# Designing a minibinder against a YolD-like protein

A phenylalanine presents its ring from a loop on the target, a YolD-like family protein from the Bacillus cereus group. Beside it run strands bearing histidines, a methionine and acidic side chains. The binder, a helical protein of 92 residues, meets this surface with its third and fourth helices.

Target: MIQEQNKIKKPLLDQQQLEEIGRILNQSLCREEIHISYYRQGYIHHEMVTVIKIDQYTREVITTDAFRNRSIFTIGEIVDCCLEK

Starting binder: SEILEELIRELKEILSVYIKAFGSEDRALKSVLREMIEEIEREGFSLSSLKRILKKYMRILPKVAKSSESQQIAREFYRDFARVKYEIRRAQ

Predicted complex (target, then binder):
């Protein structure tokens, strides 16, 4: 069940956190599924995705999930990512 | 531990909600979710065992969801699983 209607402010990431996110996105490109946390519409959301393209021009990360649905994230809305295991 | 018990309670609540959300034509999916509850109750005595159980069933669900409607609901459920995985990682 989704959390309460209490919206939060977008988390502020320092430069080290941003660099780590970028490293994991590139390391996982077209490889293993990763866990991603992203800020959207006042909430932190979580998803398991495989990164299929990182578009530096549009600053977008194109992903697919285990159900073959595509999701697109802006790099700026990603607040955390983690390699599975 | 209190954190483990809270995670188990949350996970079982999520499972119960989705068992009710799947329709009568989704008996295989409902059966998988009930099996997951039983496995959590039988073997969910650590954060690592919960993580293993989550990993197991996150692999099974896409294979059992056949119709586009059941896949849509299962995808939402998969996102709730991703949140619980995050909570387990934070607790370790």
């Amino acid at each position: 069940m989704i959390q309460e209607q209490n919206k939060i402010k977008k988390p502020l990431l320092d430069q080290q956190q941003l660099e780590e996110i970028g490293r994991i996105l590139n390391q996982s490109l077209c490889r293993e599924e990763i866990h991603i946390s992203y800020y959207r519409q006042g909430y932190i959301h979580h998803e398991m995705v495989t990164v299929i393209k990182i578009d530096q021009y549009t600053r977008e990360v194109i992903t697919t999930d285990a159900f073959r649905n595509r999701s697109i994230f802006t790099i700026g809305e990603i607040v955390d990512c983690c390699l599975e295991k | 531990s209190e954190i483990l018990e809270e995670l188990i309670r949350e996970l079982k609540e999520i499972l119960s909600v989705y068992i009710k959300a799947f329709g009568s034509e989704d008996r295989a999916l409902k059966s998988v979710l009930r099996e997951m509850i039983e496995e959590i109750e039988r073997e969910g005595f650590s954060l690592s065992s919960l993580k293993r159980i989550l990993k197991k069933y996150m692999r099974i669900l896409p294979k059992v969801a056949k119709s586009s409607e059941s896949q849509q609901i299962a995808r939402e459920f998969y996102r709730d699983f991703a949140r619980v995985k995050y909570e387990i990682r934070r607790a370790q």

Every structure and outcome here is a model's prediction, and none is a laboratory measurement. Each mutant is built from the incumbent, the best design so far, and compared with it. Replacements are always in the binder, and the partners they touch belong to the target.

## Mutant 1

Binder K55 rests on target K85, L61 has no steady partner, and binder K85 forms a salt bridge with target E84. What does K55->L/L61->F/K85->E do?

Result: By the model, this mutant is less likely to bind. L55 grazes H35, and E85 hydrogen-bonds to it. F61 reaches F67, but P62 loses that ring. Giving up the bridge to E84 may outweigh the gains.

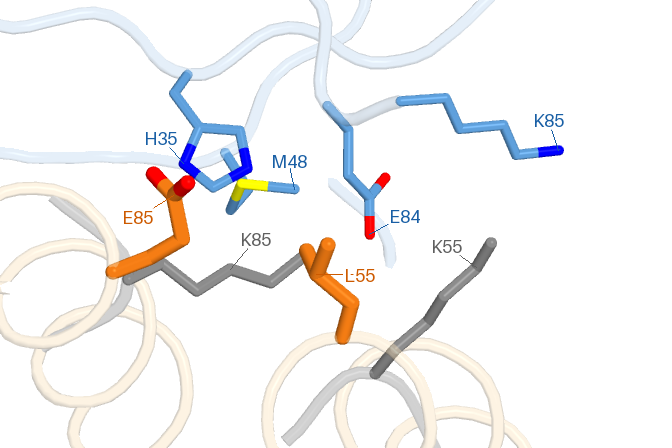
K85->E and K55->L near target H35, E84 and K85, with old side chains gray, new ones orange and target residues blue. These views use one predicted model apiece and draw its polar contacts as dashes; the text follows the consensus of the predictions, so the two can differ.

## Mutant 2

M58 lies against target M48. R75 bridges to E47 and D65, hydrogen-bonds to S71 and leans on F67 and N69. How does M58->I/R75->N fare?

Result: Predicted binding becomes far less likely, and no reliable pose emerges. Short, neutral asparagine probably cannot span the acidic pair, though I58 may contribute.

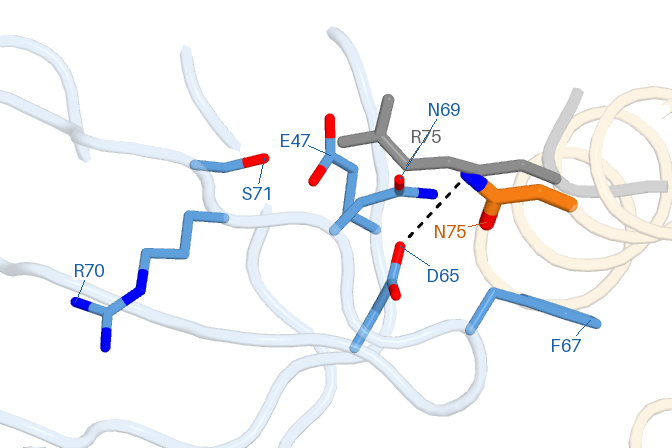
R75->N beside target E47, D65, F67 and N69.

## Mutant 3

P62 sits against target A66 and F67, while R75 pairs with E47 and D65. What follows from P62->G/R75->D?

Result: The model finds binding far less likely and cannot place the binder with confidence. Aspartate would face acids of like charge, and glycine removes the proline ring from the loop contact. Either could be costly.

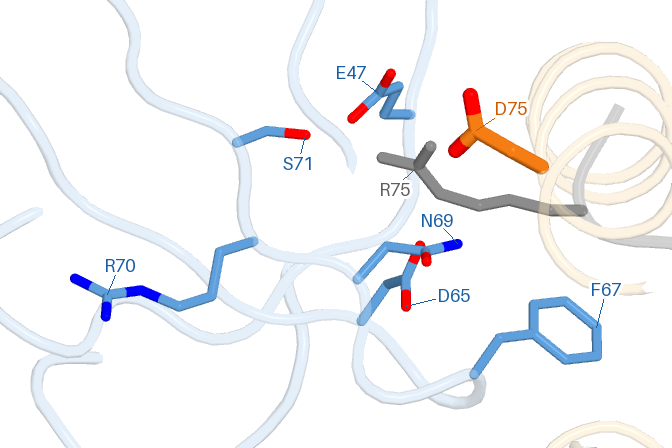
R75->D with target E47, D65, F67 and S71.

## Mutant 4

I14, in the first helix, has no steady partner. A82 nestles against target H46, E47 and M48, its backbone hydrogen-bonding to H35. What is the effect of I14->L/A82->L?

Result: The mutant is far less likely to bind, by the model. L14 stays off the interface, while L82 touches all of alanine's partners. The pose shifts: Y86 reaches S37 and I44, but P62 leaves the loop and R75 loses F67. Leucine probably needs more room than this spot offers.

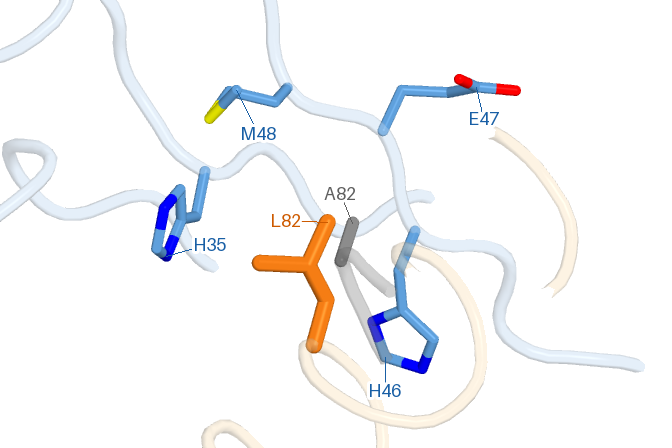
A82->L among target H35, H46, E47 and M48.

## Mutant 5

R89 pairs with target D80 and touches C82, while R90 has no steady partner. How does R89->H/R90->K compare?

Result: The model rates it more likely to bind, and it becomes the incumbent. H89 only brushes target C82 and K85, and K90 takes over the bridge to D80. Y86 now lies against D80 and C82 and hydrogen-bonds to D80, although A82 loses its backbone bond. The shorter residue at 89 may make room for the tyrosine.

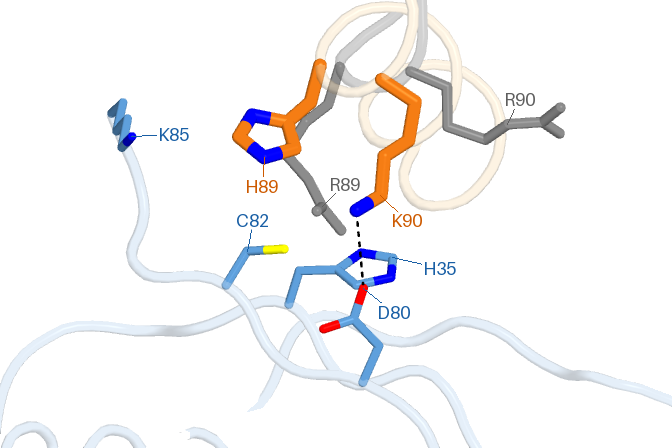
R89->H and R90->K near target D80, C82 and K85.

## Mutant 6

K51 grazes target K85. Y78 hydrogen-bonds to E33 and covers M48, A66 and F67, and R79 bridges to E47. What happens with K51->E/Y78->W/R79->N?

Result: Binding is less likely in the prediction. E51 has no steady partner, W78 keeps the nonpolar contacts without the hydrogen bond, and N79 only skims H46 and E47. Tryptophan's bulk or the added negative charge near an acidic surface could be responsible.

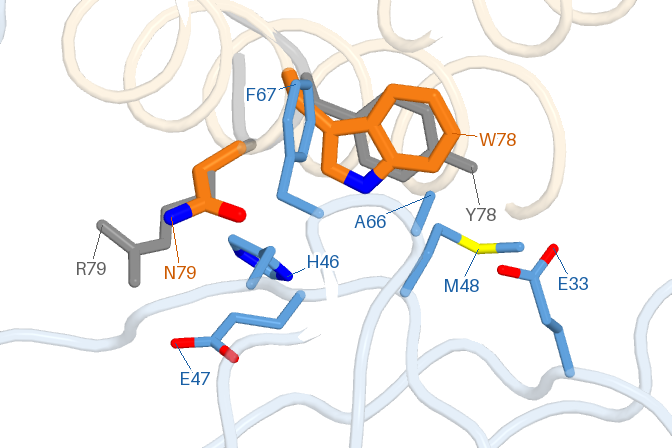
Y78->W and R79->N with target E33, E47, M48 and F67.

## Mutant 7

A82 fits against target H46, E47 and M48, and binder K85 pairs with E84. Where does A82->V/K85->E lead?

Result: It leads to a design far less likely to bind, by the model. V82 keeps alanine's partners. E85 bonds to H35 and touches M48 but sits close to the like-charged E84, which K51 now bridges. Y78 loses its bond to E33, and R79 no longer rests on E47. Both crowding and repulsion are plausible.

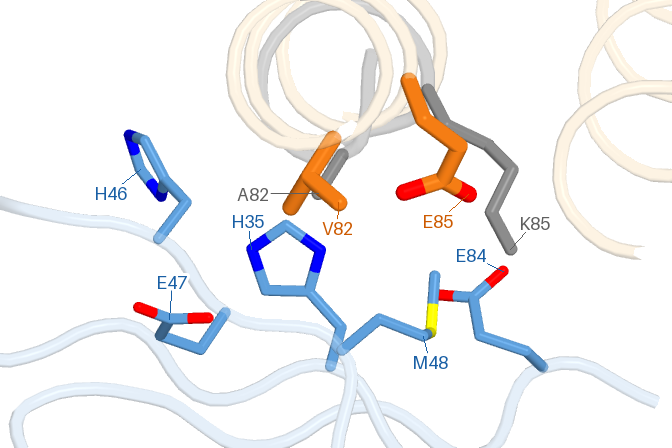
A82->V and K85->E near target H35, H46, M48 and E84.

## Mutant 8

P62, A74 and Y78 surround target F67, with Y78 also reaching E33, M48 and A66. What comes of P62->V/A74->H/Y78->R?

Result: The model judges binding far less likely and settles on no dependable pose. A larger side chain at 74 and a charge at 78 may spoil the nonpolar cradle around the ring, and losing the proline could also matter.

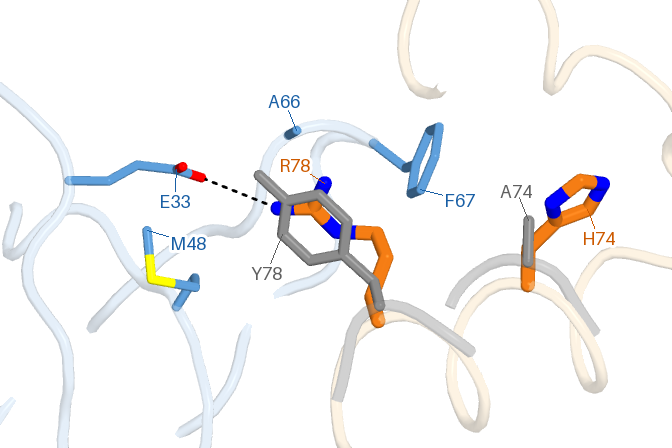
Y78->R and A74->H around target E33, M48, A66 and F67.

## Mutant 9

In the incumbent, binder K55 and K85 both form salt bridges with target E84. How does K55->R/K85->S perform?

Result: This version is far less likely to bind, the model predicts. R55 touches E84 without bridging, and S85 scarcely reaches H35. M58 gains contact with M48, but leaving E84 without its charge partners probably counts for more.

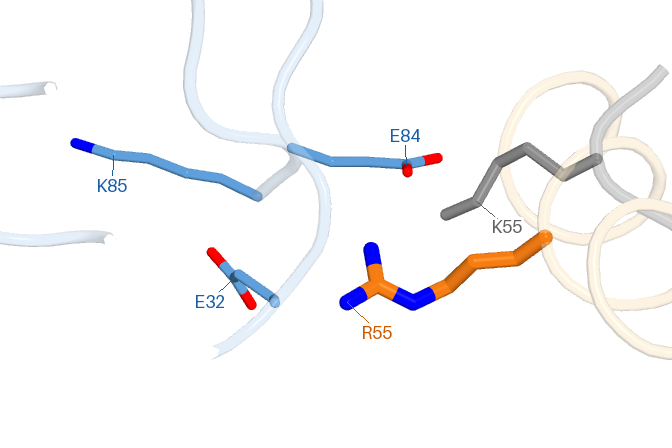
K55->R beside target E32, E84 and K85.

## Mutant 10

Y78 bonds to target E33 and covers M48, A66 and F67. Y86 lies across H35, H46, D80 and C82 and hydrogen-bonds to D80. What does Y78->W/Y86->F change?

Result: By the model, binding becomes far less likely. Both rings keep most of their contacts and M58 gains M48, but both hydrogen bonds disappear and F86 leaves C82. The hydroxyl at 86 may matter, as may the bulk at 78.

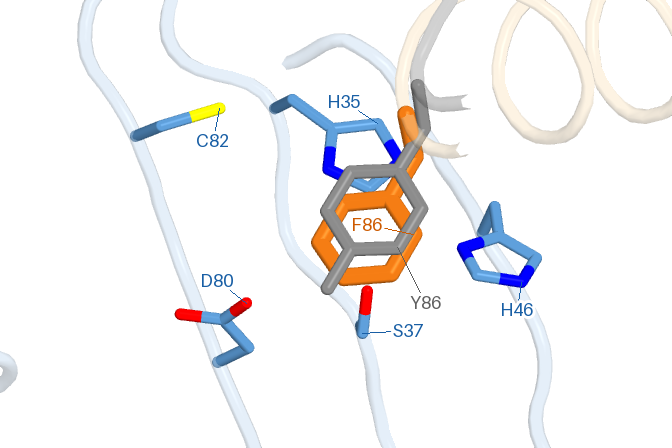
Y86->F with target H35, H46, D80 and C82.

## Mutant 11

R75 pairs with target E47 and D65, Y78 bonds to E33, and binder K85 pairs with E84. What is the outcome of R75->M/Y78->F/K85->E?

Result: The mutant is predicted to be far less likely to bind, with no trustworthy placement. Methionine has length but no charge, and E85 would face another acid. Together these probably leave the target's carboxylates poorly matched.

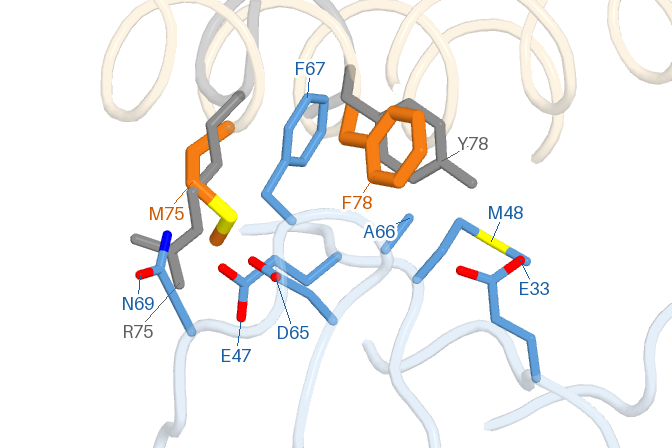
R75->M and Y78->F, laid onto the earlier design's pose, near target E33, E47, D65 and F67.

## Mutant 12

R75 engages target E47, D65, F67, N69 and S71, while Y86 spans H35, H46, D80 and C82. How does R75->K/Y86->H turn out?

Result: Binding is far less likely by the model, which finds no convincing arrangement. Lysine keeps the charge but lacks arginine's broad, flat tip, and histidine has less reach than tyrosine. Either difference might explain it.

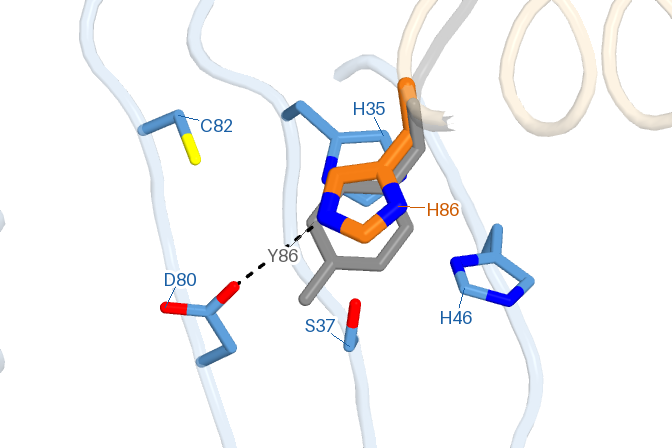
Y86->H among target H35, H46, D80 and C82.

## Mutant 13

Q71 touches target F67, and R79 rests on E47 and forms a salt bridge with it. What does Q71->R/R79->N bring?

Result: It brings a design more likely to bind, by the model, and a new incumbent. R71 still touches F67, and N79 stays against E47 without the bridge. The contacts do not explain the gain, but they suggest that N79 was not the sole problem in mutant 6.

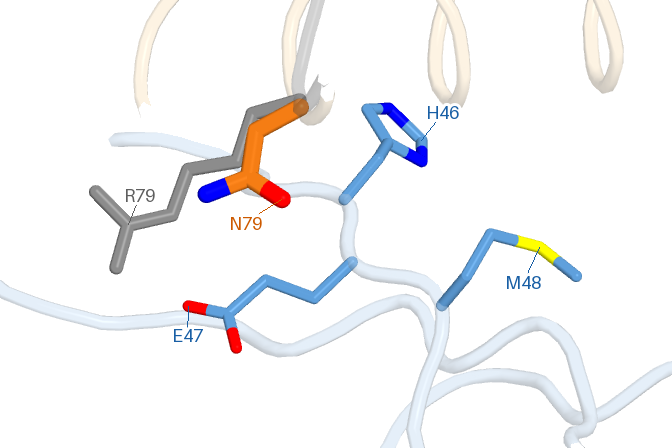
R79->N beside target H46, E47 and M48.

## Mutant 14

N79 rests on target E47, while binder K85 touches M48 and bridges to E84. What follows from N79->R/K85->V?

Result: The model considers binding less likely. R79 restores its bridge, and M58, L61 and R71 gain contacts with E33, F67 and the F67 backbone, respectively. However, V85 has no steady partner, K55 loses its bridge to E84, and Y78 leaves A66. Charge pairing at E84 seems more valuable than a bridge from 79.

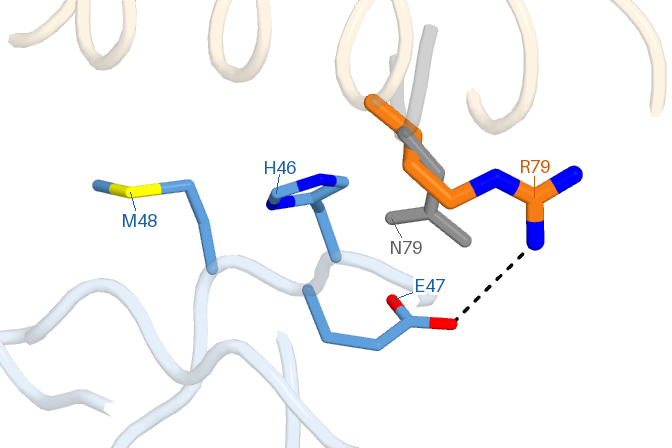
N79->R near target H46, E47 and M48.

## Mutant 15

In this incumbent, R75 lies against target F67 and N69, and Y86 keeps its hydrogen bond to D80. How does R75->K/Y86->F fare?

Result: Predicted binding is far less likely, even though K75 bridges to E47 and D65 and Y78 gains contact with E33. F86 holds only H35 and C82, and K55 loses its bridge to E84. As in mutant 10, the missing hydroxyl is a plausible cause, but it is never tested alone.

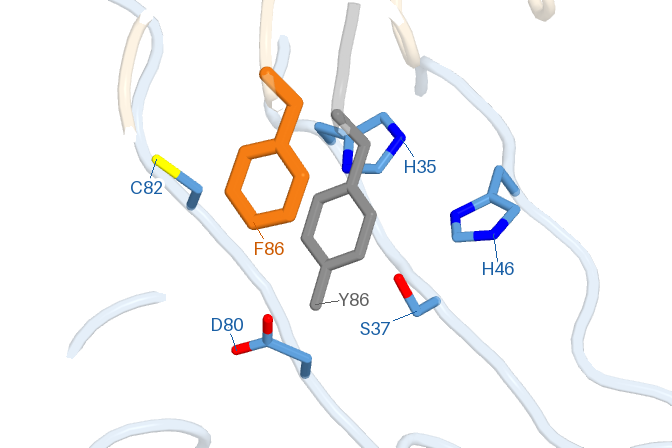
Y86->F against target H35, H46, D80 and C82.

## Mutant 16

E2 and M36, in the first and second helices, have no steady partners. Y78 bonds to target E33 and covers M48, A66 and F67. What is the effect of E2->R/M36->V/Y78->N?

Result: By the model, the mutant is more likely to bind, and it becomes the incumbent. R2 and V36 stay off the interface, and N78 touches only F67. The contacts do not account for the improvement. A smaller residue at 78 might ease the fit, or the distant replacements might act indirectly.

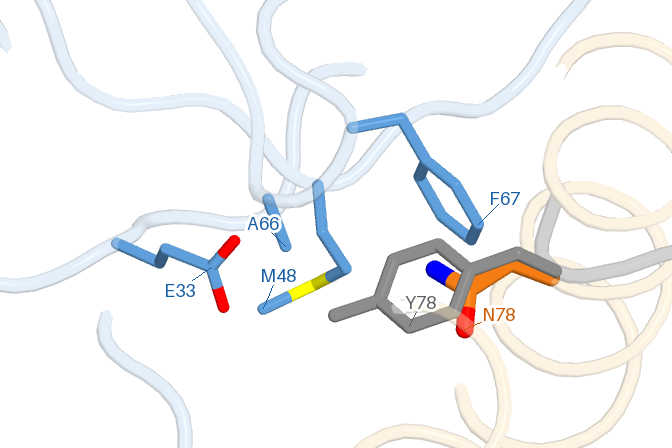
Y78->N with target E33, M48, A66 and F67.

## What the target wants

The best design overall is mutant 16, which carries E2->R/M36->V/Q71->R/Y78->N/R79->N/R89->H/R90->K. Its interface is confidently predicted, and by the model it is far more likely to bind than the starting binder.

Final binder: SRILEELIRELKEILSVYIKAFGSEDRALKSVLREVIEEIEREGFSLSSLKRILKKYMRILPKVAKSSESRQIAREFNNDFARVKYEIHKAQ

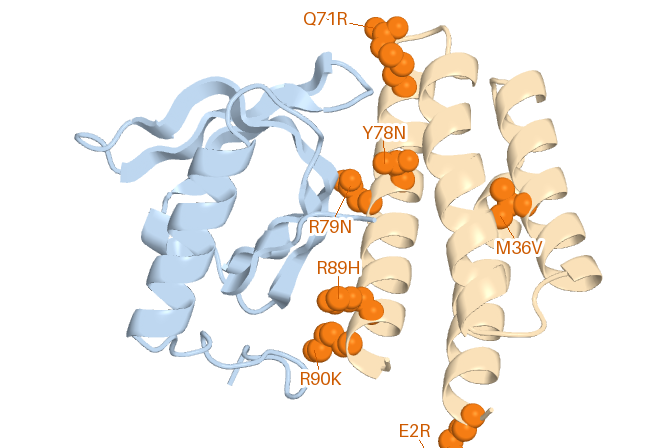
The whole final complex, with the target pale blue, the binder pale orange and side chains that differ from the start as orange spheres.

Every mutant combines replacements, so preferences at single positions are inferences. Around target F67, the predictions favor a largely nonpolar cradle of binder L61, P62 and A74, with M58 against target M48 nearby. They also favor a small residue at 82, where alanine touches M48.

The target's acids need well-placed partners. The favored set is arginine at 75 for E47 and D65, lysine at 85 for E84, and tyrosine at 86, whose ring lies on H35 and H46 while its hydroxyl reaches D80. Binder K55 and R83 add contacts with the backbone of target K85 and with H46. Neutral asparagine serves at 78 and 79, so not every aromatic contact or salt bridge needs keeping.

The predictions argue against replacing R75, even with lysine, enlarging A82, removing or reversing the charge at 85, dropping the hydroxyl at 86, and putting tryptophan at 78.